# A nanobody's loops against a DUF2132 protein

The starting design is a 125-residue nanobody with no reliably predicted way of sitting on its target, a DUF2132 domain-containing protein from Pseudomonadota.

Target: MQADEPTATPHTLLAMPDSSAPAQRPQQARNPLHGLTLEAIVTQLADFYGWDDLGQRIPVRCFTHEPSVGSSLKFLRKTPWAREKVESLYLFMLRDQKRQDF

Starting design: QVQLQESGGGLVQAGGSLRLSCTTSGFKPGGRIISWFRQAPGEEREFVGAIRWRTDRTDYADSVEGRFTISRDNAKNTFYLQMNSLKTEDTAVYYCARARLVLNQKFTTSNADVWGQGTQVTVSS

The predicted pose of the binder on its target:
């Protein structure tokens, strides 16, 4: 049901290990995904790319094998490295959508 | 360049059915939607329904839900609006449009960037 991939490097360890906020890492950029649910993000990615293209971009089983928003949420809530890829692709999509309109 | 052409409008008796077509050319898929809007005399254009290009997921205005259905035929580059159980208040010029996806699924005319010329639907009592 879930894909096994080589471990992605955790990129935010300075903020995560201590729970202390604000860790003295460089000022954290405002979260551009603030207020968005994971459900909304996955739904819009699927609507924009389609499940086939989404699975090519992020090759995890929840996108490549009988994909649905519900099954994707179950997987992504348990899989931080995949969730990070999904959130990054969403930000890319927002920028790409803007350019394509011109 | 993207072009949209509606057809299939006409006069129909209340309770009847009509199918509109929206033929597309030059369409770049890239996460767009095809939306149907309508405009009755003296009113602003109002949302009728939409279909996502990539997933075929649909949404409808409350006033038409259960009566109208959007579908597509990829071989013909055509989207359809099947209108059943028509009412006199469905009388309007119907437009198809290409629009951007929206986060909260509000479907407004401001998100549309390409419009067809419209087709008249008249529902007589």
């Amino acid at each position: 049901m879930q894909a096994d991939e080589p471990t992605a490097t955790p990129h935010t360890l300075l903020a995560m290990p201590d729970s202390s906020a604000p860790a003295q890492r460089p000022q954290q950029a405002r979260n551009p995904l603030h207020g968005l649910t994971l459900e909304a993000i996955v739904t819009q990615l699927a609507d924009f790319y389609g499940w086939d293209d989404l699975g090519q971009r992020i090759p995890v089983r929840c996108f490549t094998h009988e994909p649905s928003v519900g099954s994707s949420l179950k997987f992504l809530r348990k899989t931080p490295w995949a969730r990070e890829k999904v959130e990054s692709l969403y930000l890319f999509m927002l920028r790409d959508q803007k350019r394509q309109d011109f | 360049q993207v072009q949209l052409q509606e057809s299939g409008g006409g006069l129909v008796q209340a309770g009847g059915s009509l199918r509109l077509s929206c033929t597309t050319s030059g369409f770049k898929p890239g996460g767009r939607i095809i939306s149907w809007f309508r405009q009755a005399p003296g009113e602003e254009r109002e949302f009728v329904g939409a279909i996502r290009w990539r997933t075929d997921r649909t949404d409808y205005a409350d006033s038409v839900e259960g009566r109208f259905t959007i579908s597509r035929d990829n071989a013909k580059n055509t989207f359809y609006l099947q209108m059943n159980s028509l009412k006199t208040e469905d009388t309007a010029v119907y437009y198809c449009a290409r629009a951007r996806l929206v986060l909260n699924q509000k479907f407004t005319t401001s998100n549309a960037d390409v419009w067809g010329q419209g087709t008249q639907v008249t529902v007589s009592s």

All structures and binding effects here are a prediction model's estimates, not measurements. Numbering runs sequentially along each chain rather than by an antibody scheme. Each mutant is built from, and compared with, the best design so far, called the template. Substitutions are always in the binder.

## The three CDR loops

Q: How does R32->F/L101->S change predicted binding?

A: It erodes it. CDR1 trades a charge for an aromatic ring, and CDR3 a hydrophobic side chain for a small polar one. Neither design docks convincingly, so contacts offer no explanation.

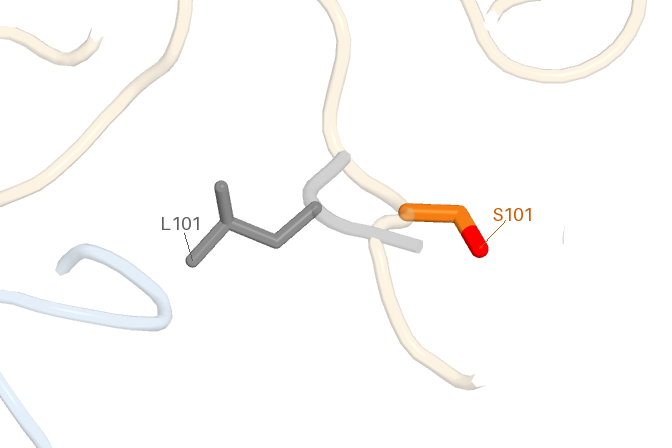
L101->S, with the old binder overlaid on the new pose, the old side chain gray and the new orange; target residues, otherwise blue, are too distant to draw. Dashes in these pictures mark polar contacts in a single prediction; the discussion ignores those that don't recur across predictions.

Q: Is G31->W/R54->A expected to keep, gain or lose binding?

A: It is likely to gain binding, and becomes the template. A pose emerges in which binder A54, in CDR2, rests against target A46 and hydrogen-bonds through its backbone to target W51. Binder W31 finds no lasting contact. The small alanine may let CDR2 approach, though neither substitution is tested alone.

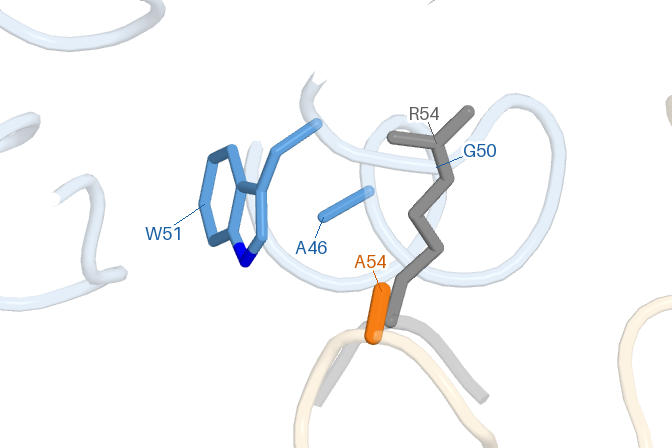
R54->A near target A46, G50 and W51, with the old binder overlaid on the new pose.

Q: Does V102->G/Q105->L weaken predicted binding?

A: Yes, greatly, and the pose becomes uncertain. Neither CDR3 residue holds the target steadily in the template, so the cause may be indirect, such as glycine loosening the loop.

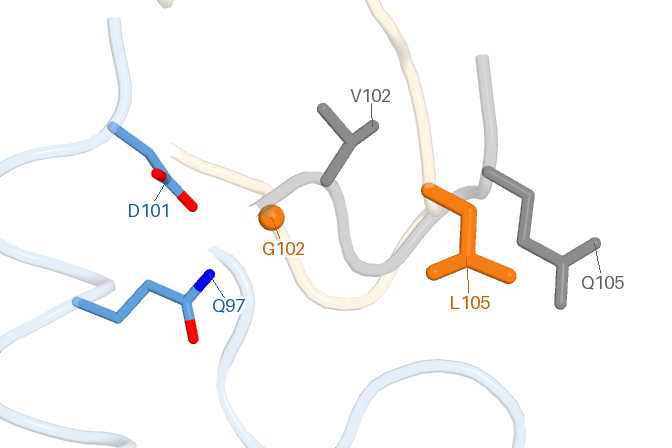
V102->G/Q105->L near target Q97 and D101.

Q: Should P29->Y/R32->Y/T55->R make the binder stick better?

A: No, predicted binding is far worse. In the template, binder P29 and R32 lie against target Y49, R32 also hydrogen-bonds to that residue's backbone, and binder T55 hydrogen-bonds to target D47. With all three replaced, no dependable pose remains.

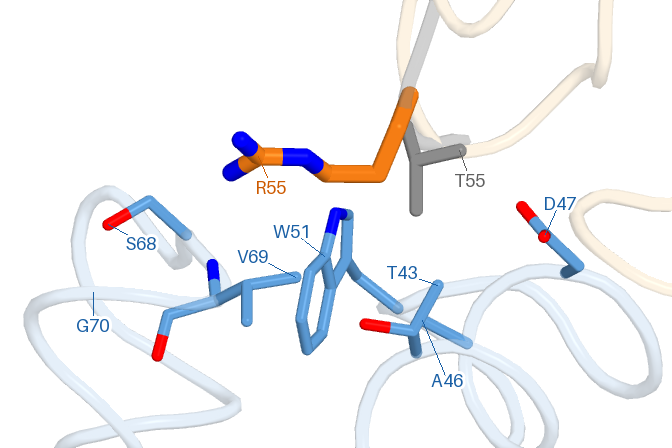
T55->R near target T43, A46 and D47, with the mutant overlaid on the earlier pose.

## CDR2 and its neighbours

Q: What does T55->A/L103->F do to modelled binding?

A: It reduces it, leaving the placement unclear. Alanine lacks the hydroxyl that binder T55 can offer target D47, and phenylalanine may be too bulky where binder L103 meets target Q97.

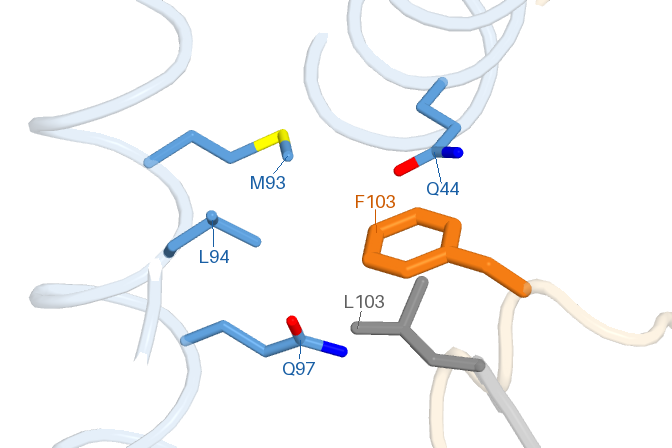
L103->F near target Q44, M93, L94 and Q97.

Q: Is A54->I/T55->S likely to keep, gain or lose binding?

A: It is likely to lose binding, and has no settled pose. Serine retains a hydroxyl for target D47, whereas branched isoleucine may crowd target A46, but their effects are not separated.

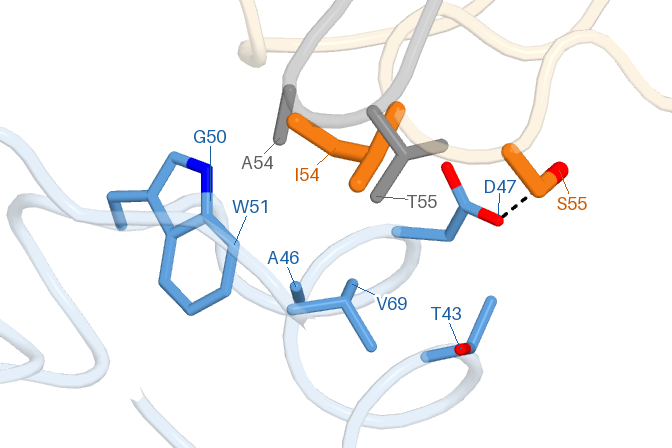
A54->I/T55->S near target A46, D47 and W51.

Q: Is R32->W/L101->M predicted to give a weaker binder?

A: Yes, a much weaker one, without a credible pose. Tryptophan may not reproduce the hydrogen bond from binder R32 to the target Y49 backbone, and flexible methionine may fit target D47 and F48 less snugly than leucine.

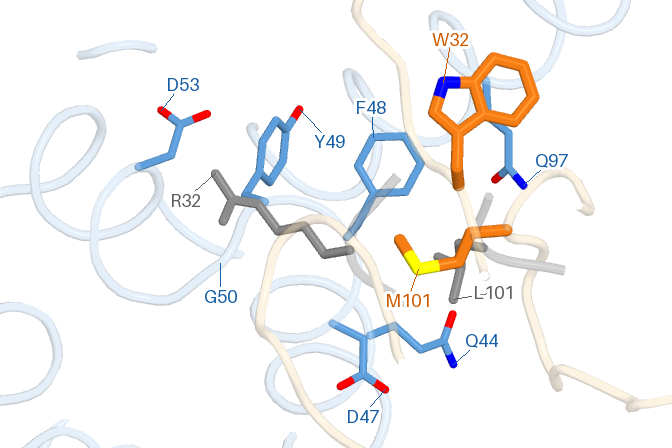
R32->W/L101->M near target D47, F48, Y49 and G50.

## Around target F48 and Y49

Q: Does G30->R/R32->Y/R52->Y improve predicted binding?

A: No, it worsens it, and docking becomes unreliable. In the template, binder G30 and R32 hydrogen-bond to the backbones of target F48 and Y49, and binder R52 forms a salt bridge with target D47. Neutral tyrosine cannot replace that bridge, which may contribute.

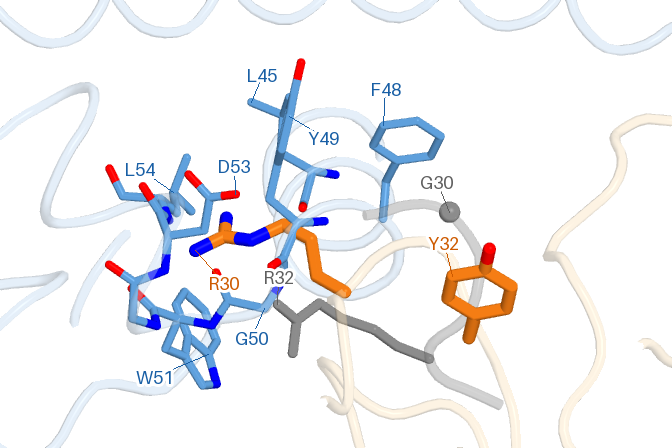
G30->R/R32->Y near target F48, Y49 and G50, with the mutant overlaid on the earlier pose.

Q: How does K28->T/G30->R/R32->Y affect computed binding?

A: It erodes it sharply, with no clear pose. Binder K28 only grazes target F48, so disturbing the hydrogen bonds from binder positions 30 and 32 to the target backbone seems the likelier cause.

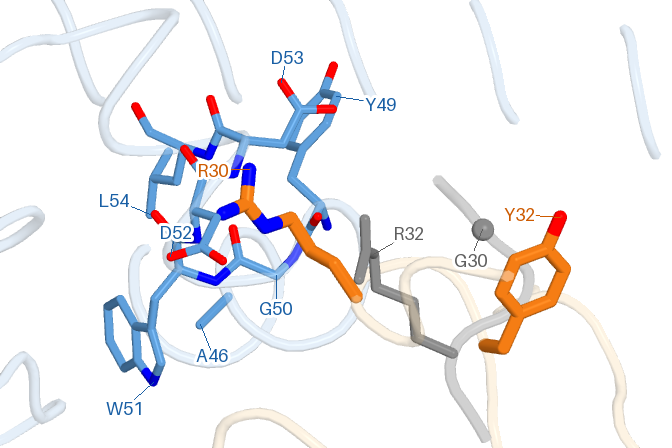
G30->R/R32->Y near target Y49, G50 and W51, with the mutant overlaid on the earlier pose.

Q: Should G30->R/W31->G/T55->S keep, gain or lose binding?

A: It is expected to gain binding, and all three substitutions enter the template. Binder R30 lies against target F48 and Y49 and forms a salt bridge with target D96, although the like-charged target R57 is close. The backbone hydrogen bond to target F48 passes from binder G30 to the restored G31, and binder S55 keeps the bond to target D47.

The pose shifts: binder L103 gains target Q44, binder A54 leaves target A46, and binder R32 lets go of target G50 and the Y49 backbone. Earlier G30->R mutants carry both W31 and Y32, so the value of arginine here may depend on its neighbours.

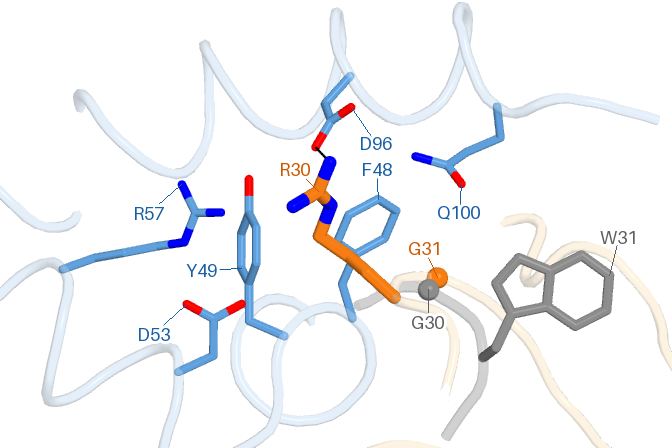
G30->R/W31->G near target F48, Y49, R57 and D96.

Q: Does L101->V/F107->L make the modelled binding weaker?

A: Yes, far weaker. Valine keeps leucine's packing against target D47 and its backbone hydrogen bond to target Q97, while binder position 107 has no stable contact either way. The contacts do not explain this loss.

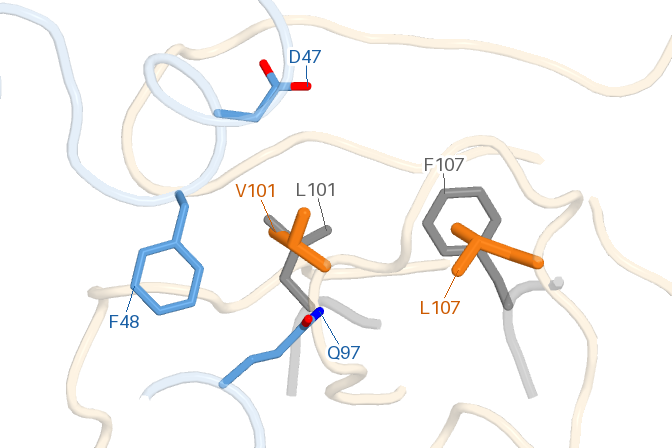
L101->V/F107->L near target D47, F48 and Q97.

Q: Is R30->K/D56->G expected to make the binder stick better?

A: Yes, predicted binding improves, and this mutant becomes the template. Lysine, also long and positive, keeps arginine's contacts with target F48, Y49 and D96. Binder position 56 has no consistent contact before or after. Removing its negative charge might help CDR2 face acidic target D47, but the contacts show no clear cause.

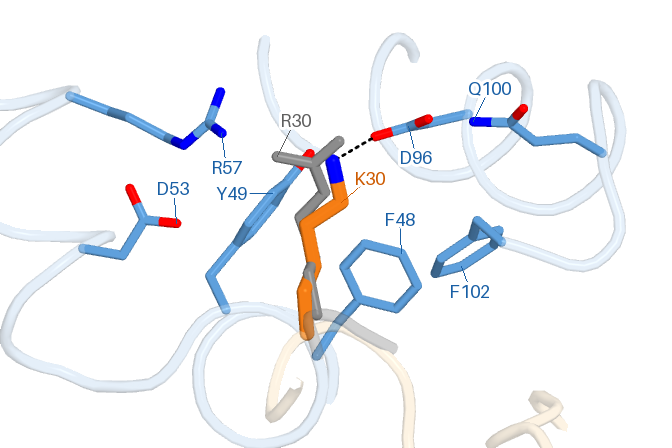
R30->K near target F48, Y49, R57 and D96.

## Around target D47

Q: How does R32->L/R52->N/A54->H change predicted binding?

A: It erodes it severely. Binder position 32 loses its contact with target F102. Asparagine still touches target D47, but a hydrogen bond to its backbone replaces the salt bridge. Histidine merely brushes target residues 46 to 50, where alanine sits against Y49. Each loss could contribute.

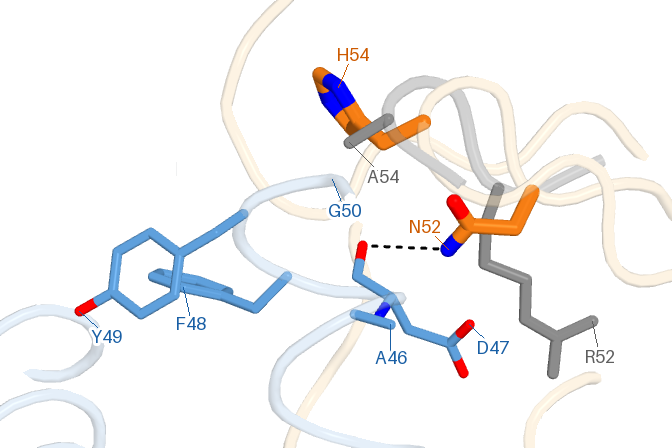
R52->N/A54->H near target A46, D47 and Y49.

Q: Is R57->K/L101->N expected to keep, gain or lose binding?

A: It is likely to lose a great deal, and its pose is unresolved. Binder R57 contacts target T43 and forms a salt bridge with target D47, a reach that lysine may lack. Polar asparagine probably suits target F48 less well than leucine does.

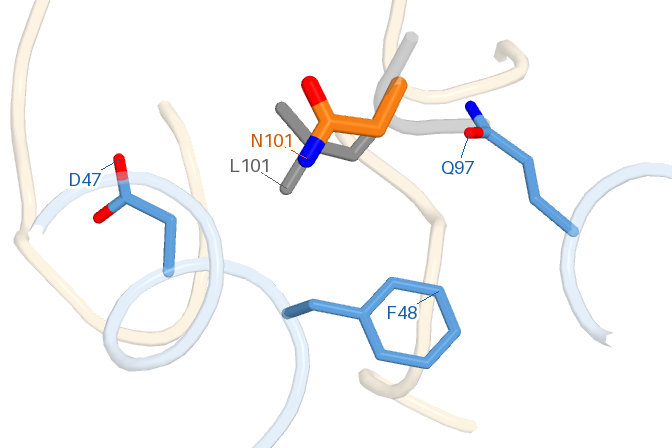
L101->N near target D47, F48 and Q97.

Q: Does K30->G/R52->H weaken computed binding?

A: Yes, by a wide margin, leaving no trustworthy pose. Glycine has no side chain to lay across target F48 and Y49 or pair with target D96. Histidine, mostly neutral, is probably a poor partner for target D47.

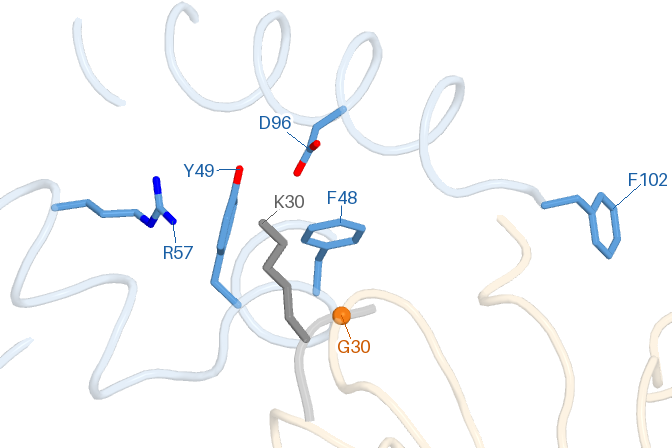
K30->G near target F48, Y49 and D96.

Q: Should K28->T/K30->R/R52->Y make the binder hold more tightly?

A: No, predicted binding is worse. Binder position 28 has no regular contact either way, and R30 matches the contacts of K30. Tyrosine still rests on target D47 but forfeits the salt bridge, the most plausible cost.

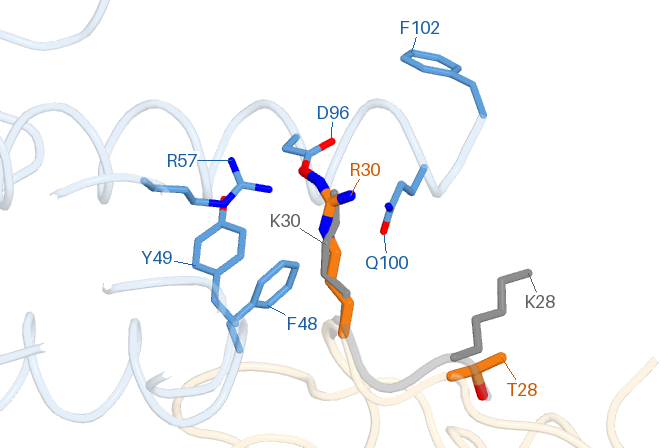
K28->T/K30->R near target F48, Y49 and D96.

Q: What does A54->G/L101->V/L103->P do to predicted binding?

A: It lowers it. Glycine gives up alanine's packing against target Y49, valine keeps target D47 but loses target F48 and Q97, and proline only skims target Q44. A new contact between binder S55 and target A46 apparently does not compensate.

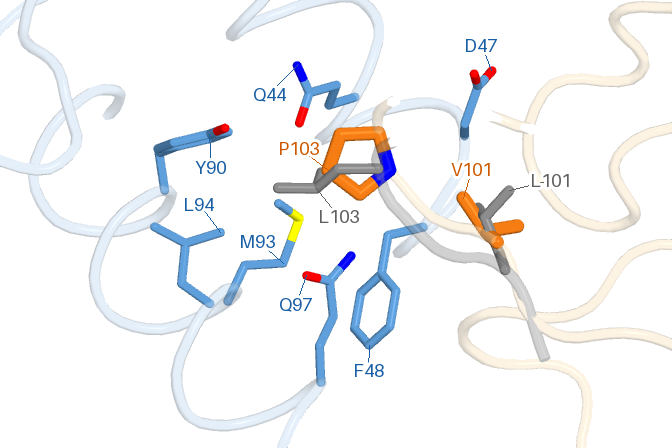
L101->V/L103->P near target Q44, D47, F48 and Q97.

## The whole interface

The best design is the template produced by R30->K/D56->G, which differs from the start by G30->K/R54->A/T55->S/D56->G. Its predicted binding is far better than the start's, though the interface is modelled with only moderate confidence.

Final design: QVQLQESGGGLVQAGGSLRLSCTTSGFKPKGRIISWFRQAPGEEREFVGAIRWASGRTDYADSVEGRFTISRDNAKNTFYLQMNSLKTEDTAVYYCARARLVLNQKFTTSNADVWGQGTQVTVSS

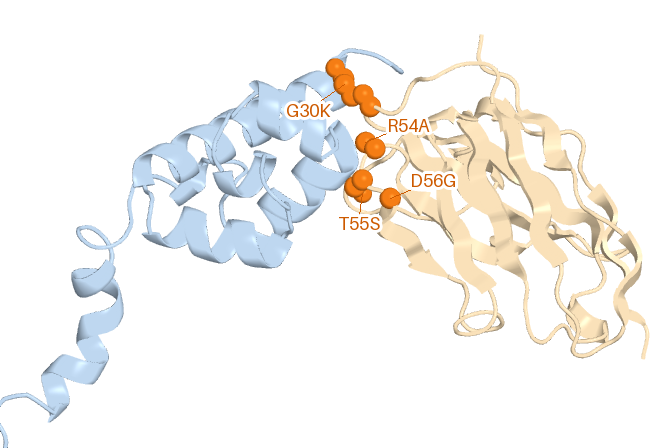
The final complex, with the target pale blue, the binder pale orange and side chains that differ from the start as orange spheres.

The predictions favor surrounding target D47 with positive charges and a hydroxyl, supplied by binder R52, R57 and S55. In CDR1, they favor a long, positive side chain at position 30 that crosses target F48 and Y49 to reach D96, followed by a glycine whose backbone bonds to target F48.

Nonpolar packing comes from a small binder A54 on target Y49, binder L101 on target D47 and F48, and binder L103 on target Q44. Near the target's end, binder R32 meets target F102, and binder R100 pairs with target D101.

The predictions argue against replacing binder R32, R52 or L101, or making A54 larger or smaller. Every such mutant fares worse, although each also carries other substitutions. Even residues without steady contacts, particularly in CDR3, deserve caution, since they may support the shape of the loop.